The target is casein kinase II subunit alpha.

Target sequence: NSQRPKEYWDYEALDIEWGEQDGYEVLRKVGKGKYSEVFEGLRTGSEERCVIKILKPVRKKKIKREIKILQNLYGGPNIIKLLDVVRDDDSKTPSLIFEYVNNTDFRVLYPTLSDYDIRYYIFELLKALDFSHSRGIMHRDVKPHNIMIDHEKRQLRLIDWGLAEFYHPRMEYNVRVASRLVPQALEVGCH

Starting nanobody: QVQLQESGGGLVQPGGSLRLSCAASGFTFSKRNMYWVRQAPEKGLEWVSTITRNGSLIYYKESVKGRFTVSRDNAKNTLYLQMNSLKPEDAAQYYCATGLPGIRIIAFGYRGQGTQVTVSS

Modelled complex:
Amino acid sequence: NSQRPKEYWDYEALDIEWGEQDGYEVLRKVGKGKYSEVFEGLRTGSEERCVIKILKPVRKKKIKREIKILQNLYGGPNIIKLLDVVRDDDSKTPSLIFEYVNNTDFRVLYPTLSDYDIRYYIFELLKALDFSHSRGIMHRDVKPHNIMIDHEKRQLRLIDWGLAEFYHPRMEYNVRVASRLVPQALEVGCH
Amino acid sequence: QVQLQESGGGLVQPGGSLRLSCAASGFTFSKRNMYWVRQAPEKGLEWVSTITRNGSLIYYKESVKGRFTVSRDNAKNTLYLQMNSLKPEDAAQYYCATGLPGIRIIAFGYRGQGTQVTVSS
Repeated sequence: NSQRPKEYWDYEALDIEWGEQDGYEVLRKVGKGKYSEVFEGLRTGSEERCVIKILKPVRKKKIKREIKILQNLYGGPNIIKLLDVVRDDDSKTPSLIFEYVNNTDFRVLYPTLSDYDIRYYIFELLKALDFSHSRGIMHRDVKPHNIMIDHEKRQLRLIDWGLAEFYHPRMEYNVRVASRLVPQALEVGCH
Repeated sequence: QVQLQESGGGLVQPGGSLRLSCAASGFTFSKRNMYWVRQAPEKGLEWVSTITRNGSLIYYKESVKGRFTVSRDNAKNTLYLQMNSLKPEDAAQYYCATGLPGIRIIAFGYRGQGTQVTVSS
């Protein structure tokens, strides 16, 4: 990041280009976190599925950080794609629109995986992490809940970049966090 | 103006049943997905059920699946929630909601006054 323009990592300066919230419809709730609620949805007028992450009230820079990171990583291997950013005109509540992944709960899926499948998905996860690190970004929350797998399509996506940070030379915990994440990912996948 | 009026709440014993109704006006009911949400004291709004505009897709929160049935009557602009086998944890203020336009239901900006469901032994 020290070799990139300030615009790349200066997320507080991000000017969000809000899309049209009328373009999306909620179908069902699929998740809840301290900072968000996650729903399966549809694009209005089509039957294309998407994921809608509604952000609870948080500091503006946390919202901008997540959006900037997702924009900077867009198109990276196995990185969840941010398709749109919308807000409710009345409450100003922002929502992030992601590509849909037909995920099977890891508690159901993982016991069924062969040794080959495990090695395959660990390799796919490492592609996402390697790409993210090459772009100066650390996920910081790699765990089974944040790894979406559509096993029929053999597709993996690393999701929930809300704790992700830009890597800076003087952030000492960056090195320690990165080295701990790699062993944990390998341990989850060894079975 | 969007108007939603819930009714049918009340006091029941565990295992009892209630049927909630929601009368809608001020928008084209048949073109809108409809939702039931609820709020227990000191908790945020909780999504309960979705029924799409033509009734073709119906979804439930896992804890109510098999006990609750959502339906709609587009000719009468009315949404229903049949609640069977009620549990104390189902006690809440129940609201119907619509997403006008798009995903505004997620913020629950278009909901009625609610109807109280109380479950006590």

All structures and binding effects here are predictions from modelled interfaces, not measurements.

What does G102I in the binder's CDR3 do (numbering sequentially along each chain)?

Result: The variant ranks lower than the starting design, which remains the template, meaning the best design so far. G102 only grazes target Y24, and with isoleucine the binder cannot be placed reliably, so the contacts leave the cause open.

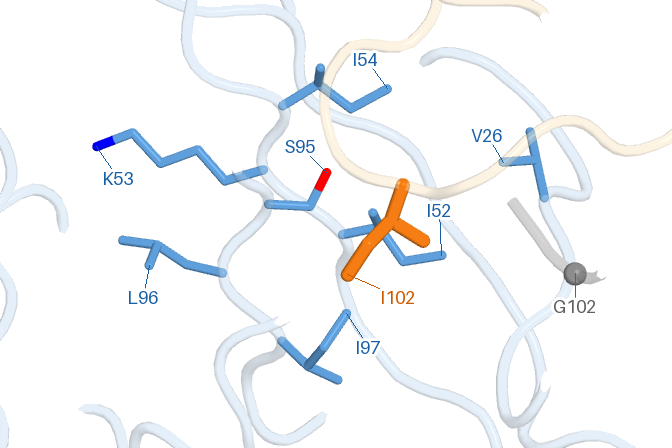
G102I laid onto the earlier pose, with the old residue gray, the new one orange, and target residues including V26, I52 and I54 blue. Throughout, dashed lines are the polar contacts of just the one model drawn; the description keeps to bonds found in a majority of the models.

What about N33F in CDR1, T50A in CDR2 and G102Q together?

Result: The predicted effect is strongly negative, and no dependable pose emerges. In the template, N33 hydrogen-bonds to target E25, while T50 rests against target L27 and bonds to its backbone. Phenylalanine and alanine side chains cannot form such bonds, which may contribute, though no mutation is isolated.

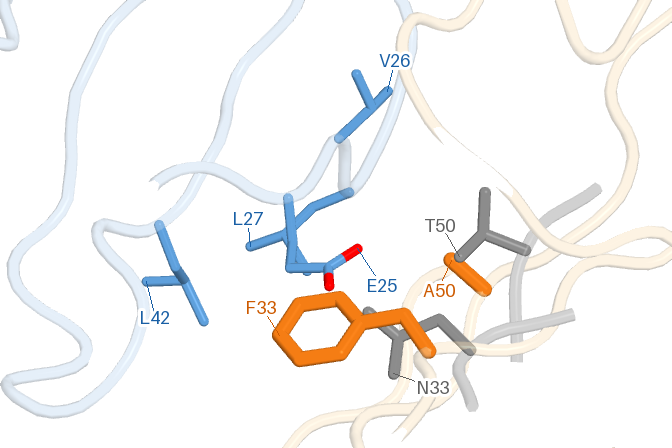
N33F and T50A beside target E25, V26, L27 and L42.

How does G102I fare alongside I103G and I106F, also in CDR3?

Result: This variant ranks worse, again with an uncertain pose. The template's I103 lies against target Q21, V26 and I52, and its I106 against target V26, F39 and I54. Disturbing both may cost too much hydrophobic packing.

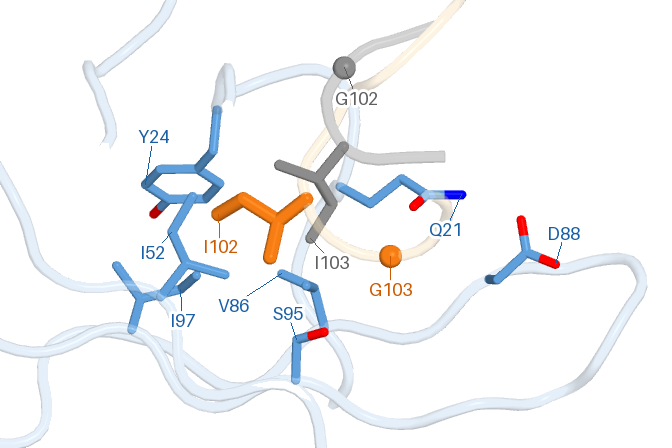
G102I and I103G laid onto the earlier pose, near target Q21, Y24 and I52.

And if N33I accompanies G102I and I103G?

Result: The variant ranks higher and becomes the template. The pose shifts, and binder I102 meets target Q21, Y24 and I52, roughly taking over from the former I103. Binder I33 packs against target E25 in place of the hydrogen bond, and binder Y59 gains a hydrogen bond to target E40. Binder W47 loses target K29, and binder I106 loses target V26 and F39.

Glycine may give its larger neighbor room, but that pair is also in the previous variant. Adding N33I, keeping I106, or both must therefore matter.

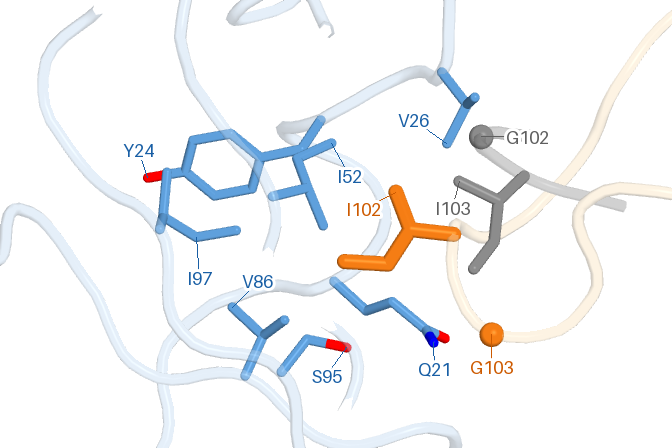
G102I and I103G near target Q21, Y24 and I52, with the old binder laid onto the new pose.

What happens with T50I alone?

Result: It ranks far lower and yields no reliable pose. Isoleucine is branched like threonine but bulkier, and lacks its hydroxyl. Losing the hydrogen bond to the backbone of target L27 is a likely cause, perhaps with crowding.

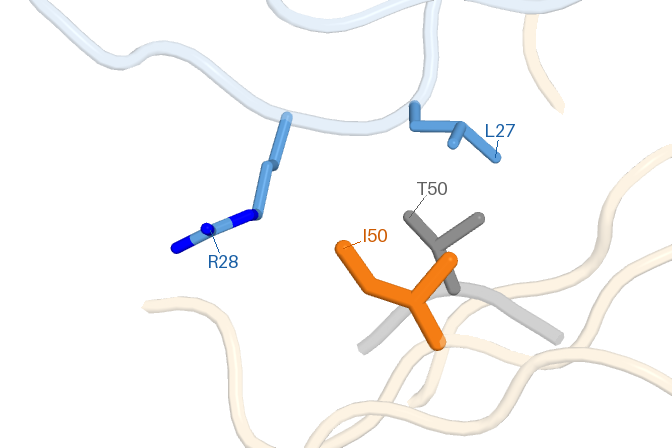
T50I next to target L27 and R28.

How do Y59A in CDR2 and I102P and I105L in CDR3 affect the design?

Result: Their predicted effect is negative. Binder A59 still touches target R28, but gives up tyrosine's contacts with target L27 and E40. P102 loses isoleucine's hold on target Q21, Y24 and I52, and L105 keeps target F39 but not V26. Any of these losses could matter.

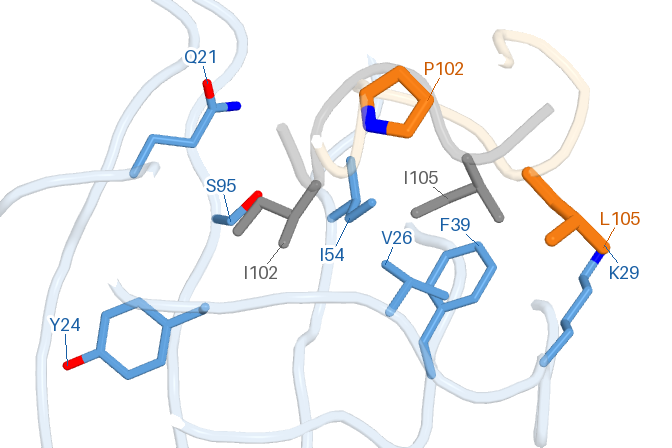
I102P and I105L with target Q21, Y24, V26 and F39.

What comes of P101S, G103Y and I105F in CDR3?

Result: The variant ranks better, and all three mutations enter the template. Where G103 only brushes the surface, Y103 lies against target Q21, I54, R87, D88, T93 and S95. It also hydrogen-bonds to target S95 and to the backbones of D88, T93 and S95. A broad ring with a polar tip seems well suited to this mixed surface.

Position 101 loses its faint contact with target Q21, and F105 keeps target V26 but not F39. The contacts thus point toward tyrosine, although this variant does not isolate it.

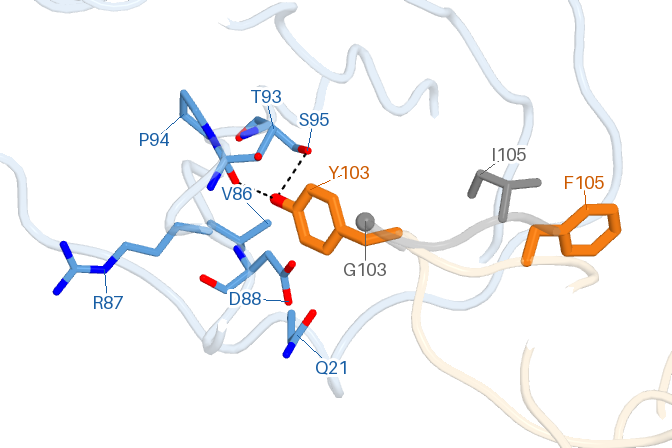
G103Y and I105F with target Q21, R87, D88, T93 and S95.

Where do T50S and R53N in CDR2, combined with Y103L, leave the design?

Result: It ranks lower. S50 preserves the backbone bond to target L27 but loses the packing there. N53 gives up arginine's salt bridges to target E25 and E47, while L103 touches only target I54, D88 and T93, without hydrogen bonds. A new bond from binder N54 to target E47 apparently does not compensate.

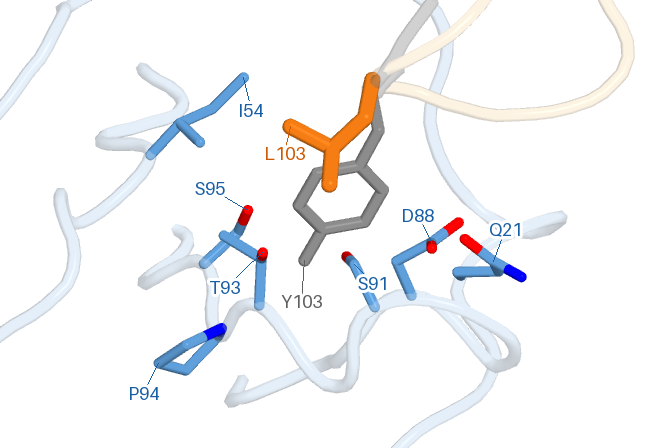
Y103L among target I54, D88, T93 and S95.

What if T50I is joined by I102T and Y103R?

Result: The predicted effect is large and negative. I50 touches target L27 and R28 without the backbone bond, neither T102 nor R103 keeps a lasting contact, and binder R104 loses its salt bridges to target D88 and D90. Binder I33 and T52 pick up target L27 and E47 respectively, but CDR3 seems to lose much of its grip, despite adding positive charge near an acidic patch.

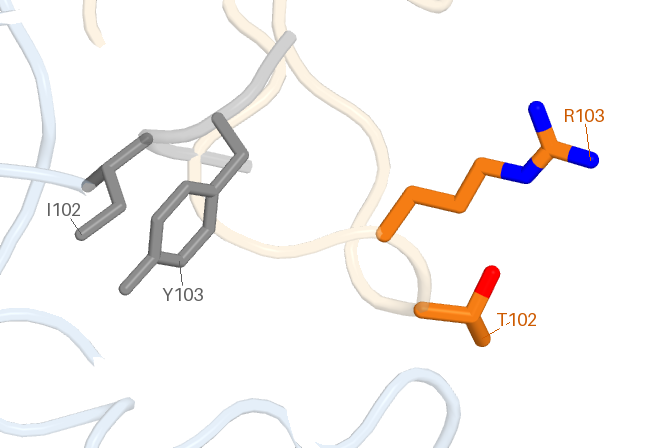
Y103R and I102T, with the old binder laid onto the new pose and no target residue near enough to draw.

How does L57T in CDR2 compare with the template?

Result: It ranks worse. Threonine trades leucine's packing against target R49 for a hydrogen bond. Meanwhile, binder Y59 loses packing with target E40, as does binder Y103 with target I54 and S95. The new bond may be worth less than the lost fit.

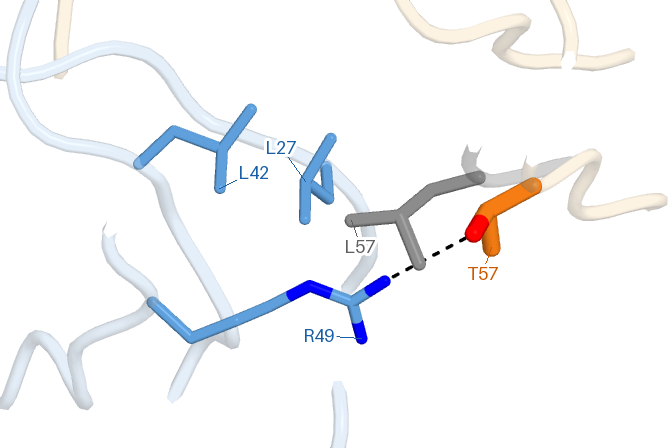
L57T near target L27, L42 and R49.

What is the effect of G99L in CDR3?

Result: The predicted effect is positive, and the template takes on L99. Glycine has no persistent contact, and leucine only skims target V26. The benefit may be indirect, through the loop's shape: binder I102 gains target E25 and binder F105 gains target F39, although binder Y103 loses its packing and backbone bond with target S95.

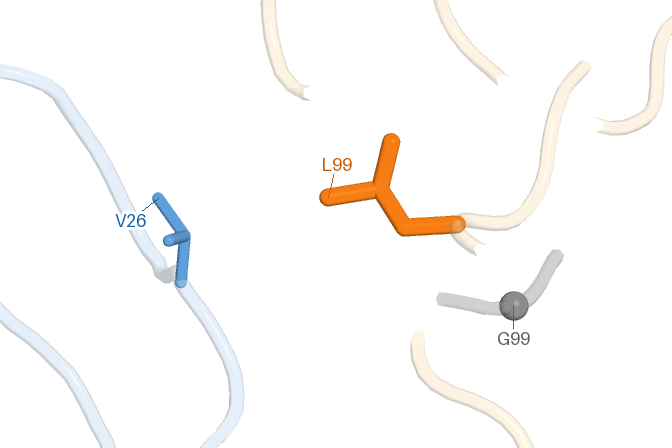
G99L beside target V26.

What follows from R32Y in CDR1 with A107S and G109D in CDR3?

Result: This variant ranks higher and is the new template. None of these positions holds a stable target contact before or after. Binder F105 gains packing against target R28, but the contacts do not reveal which mutation helps or how.

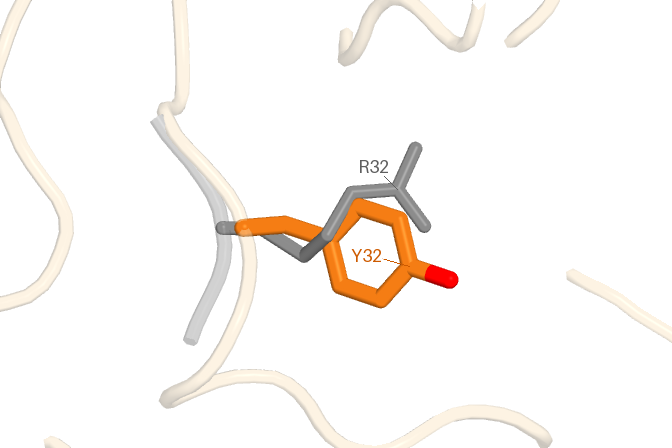
R32Y, with no target residue close enough to show.

How about R53Y, S101N and F105H?

Result: Together they rank lower. Y53 replaces the salt bridges to target E25 and E47 with hydrogen bonds to E25 and the G45 backbone, plus packing against target L42 and G45. S101, which in this template hydrogen-bonds to target Q21, gives way to an asparagine that merely rests there. H105 keeps target F39 and bonds to target E37, but loses V26 and R28. Even with binder S56 bonding to target E47, the gains seem not to repay the lost charge pairing and packing.

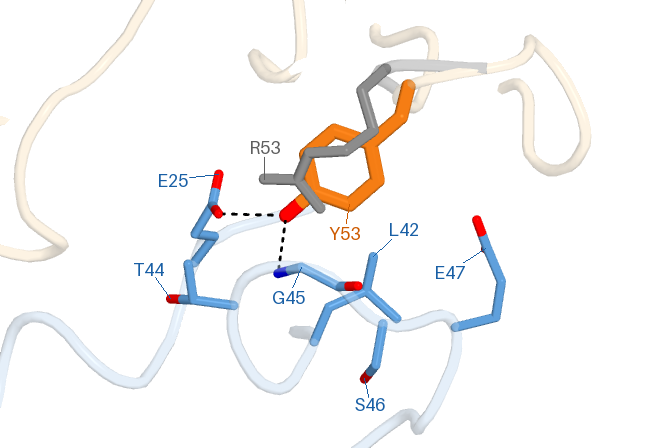
R53Y with target E25, L42, G45 and E47.

What does Y103G do on its own?

Result: The variant ranks far worse. Tyrosine's packing and hydrogen bonds shrink to glancing contacts with target Q21 and D88. Binder I102 gains target Q21, while binder F105 loses target R28. This single mutation shows how much the template's predicted binding depends on Y103.

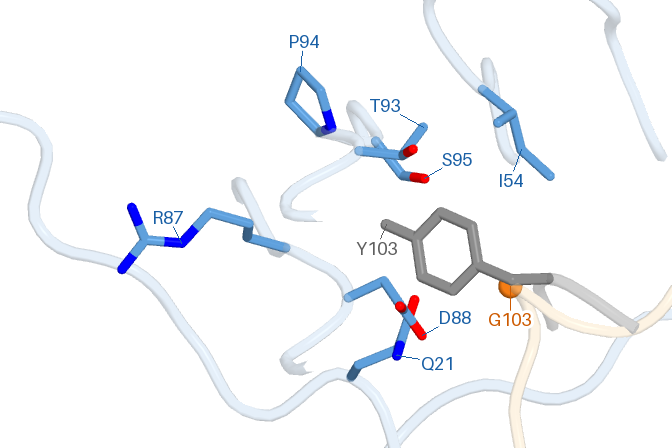
Y103G facing target Q21, I54, D88, T93 and S95.

What happens when I33Y, R53N and Y103Q are combined?

Result: The predicted effect is strongly negative, with no trustworthy pose. The mutations remove side chains that engage target E25, E47 and the patch around D88, but their separate costs cannot be told apart.

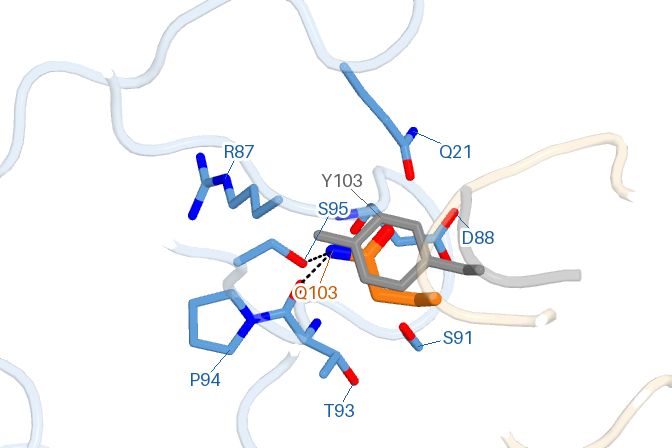
Y103Q near target Q21, D88, T93 and S95.

The best design overall ranks far higher than the start and has a confidently predicted interface. Relative to the starting nanobody, it carries R32Y, N33I, G99L, P101S, G102I, I103Y, I105F, A107S and G109D.

Final sequence: QVQLQESGGGLVQPGGSLRLSCAASGFTFSKYIMYWVRQAPEKGLEWVSTITRNGSLIYYKESVKGRFTVSRDNAKNTLYLQMNSLKPEDAAQYYCATLLSIYRFISFDYRGQGTQVTVSS

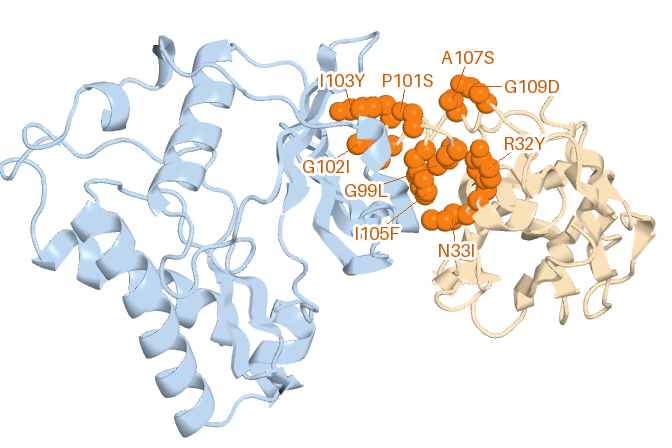
The final complex, with the target pale blue, the binder pale orange and side chains that differ from the start as orange spheres.

Against this target, the predictions favor a CDR3 that covers the strands with large side chains. Tyrosine at binder position 103 has the clearest support, combining packing and hydrogen bonds around target D88, T93 and S95. Beside it, they favor hydrophobic I102 against target Y24, V26 and I52, and aromatic F105 against target V26, R28 and F39, though both arrive with other mutations. Binder S101 hydrogen-bonds to target Q21, and binder R104 pairs with target D90.

In CDR2, the predictions favor small, hydroxyl-bearing T50 at target L27, positive R53 between target E25 and E47, leucine over threonine at binder position 57, and Y59 reaching target E40. They disfavor nonpolar replacements for T50, giving up Y103, and trading established packing or salt bridges for new hydrogen bonds.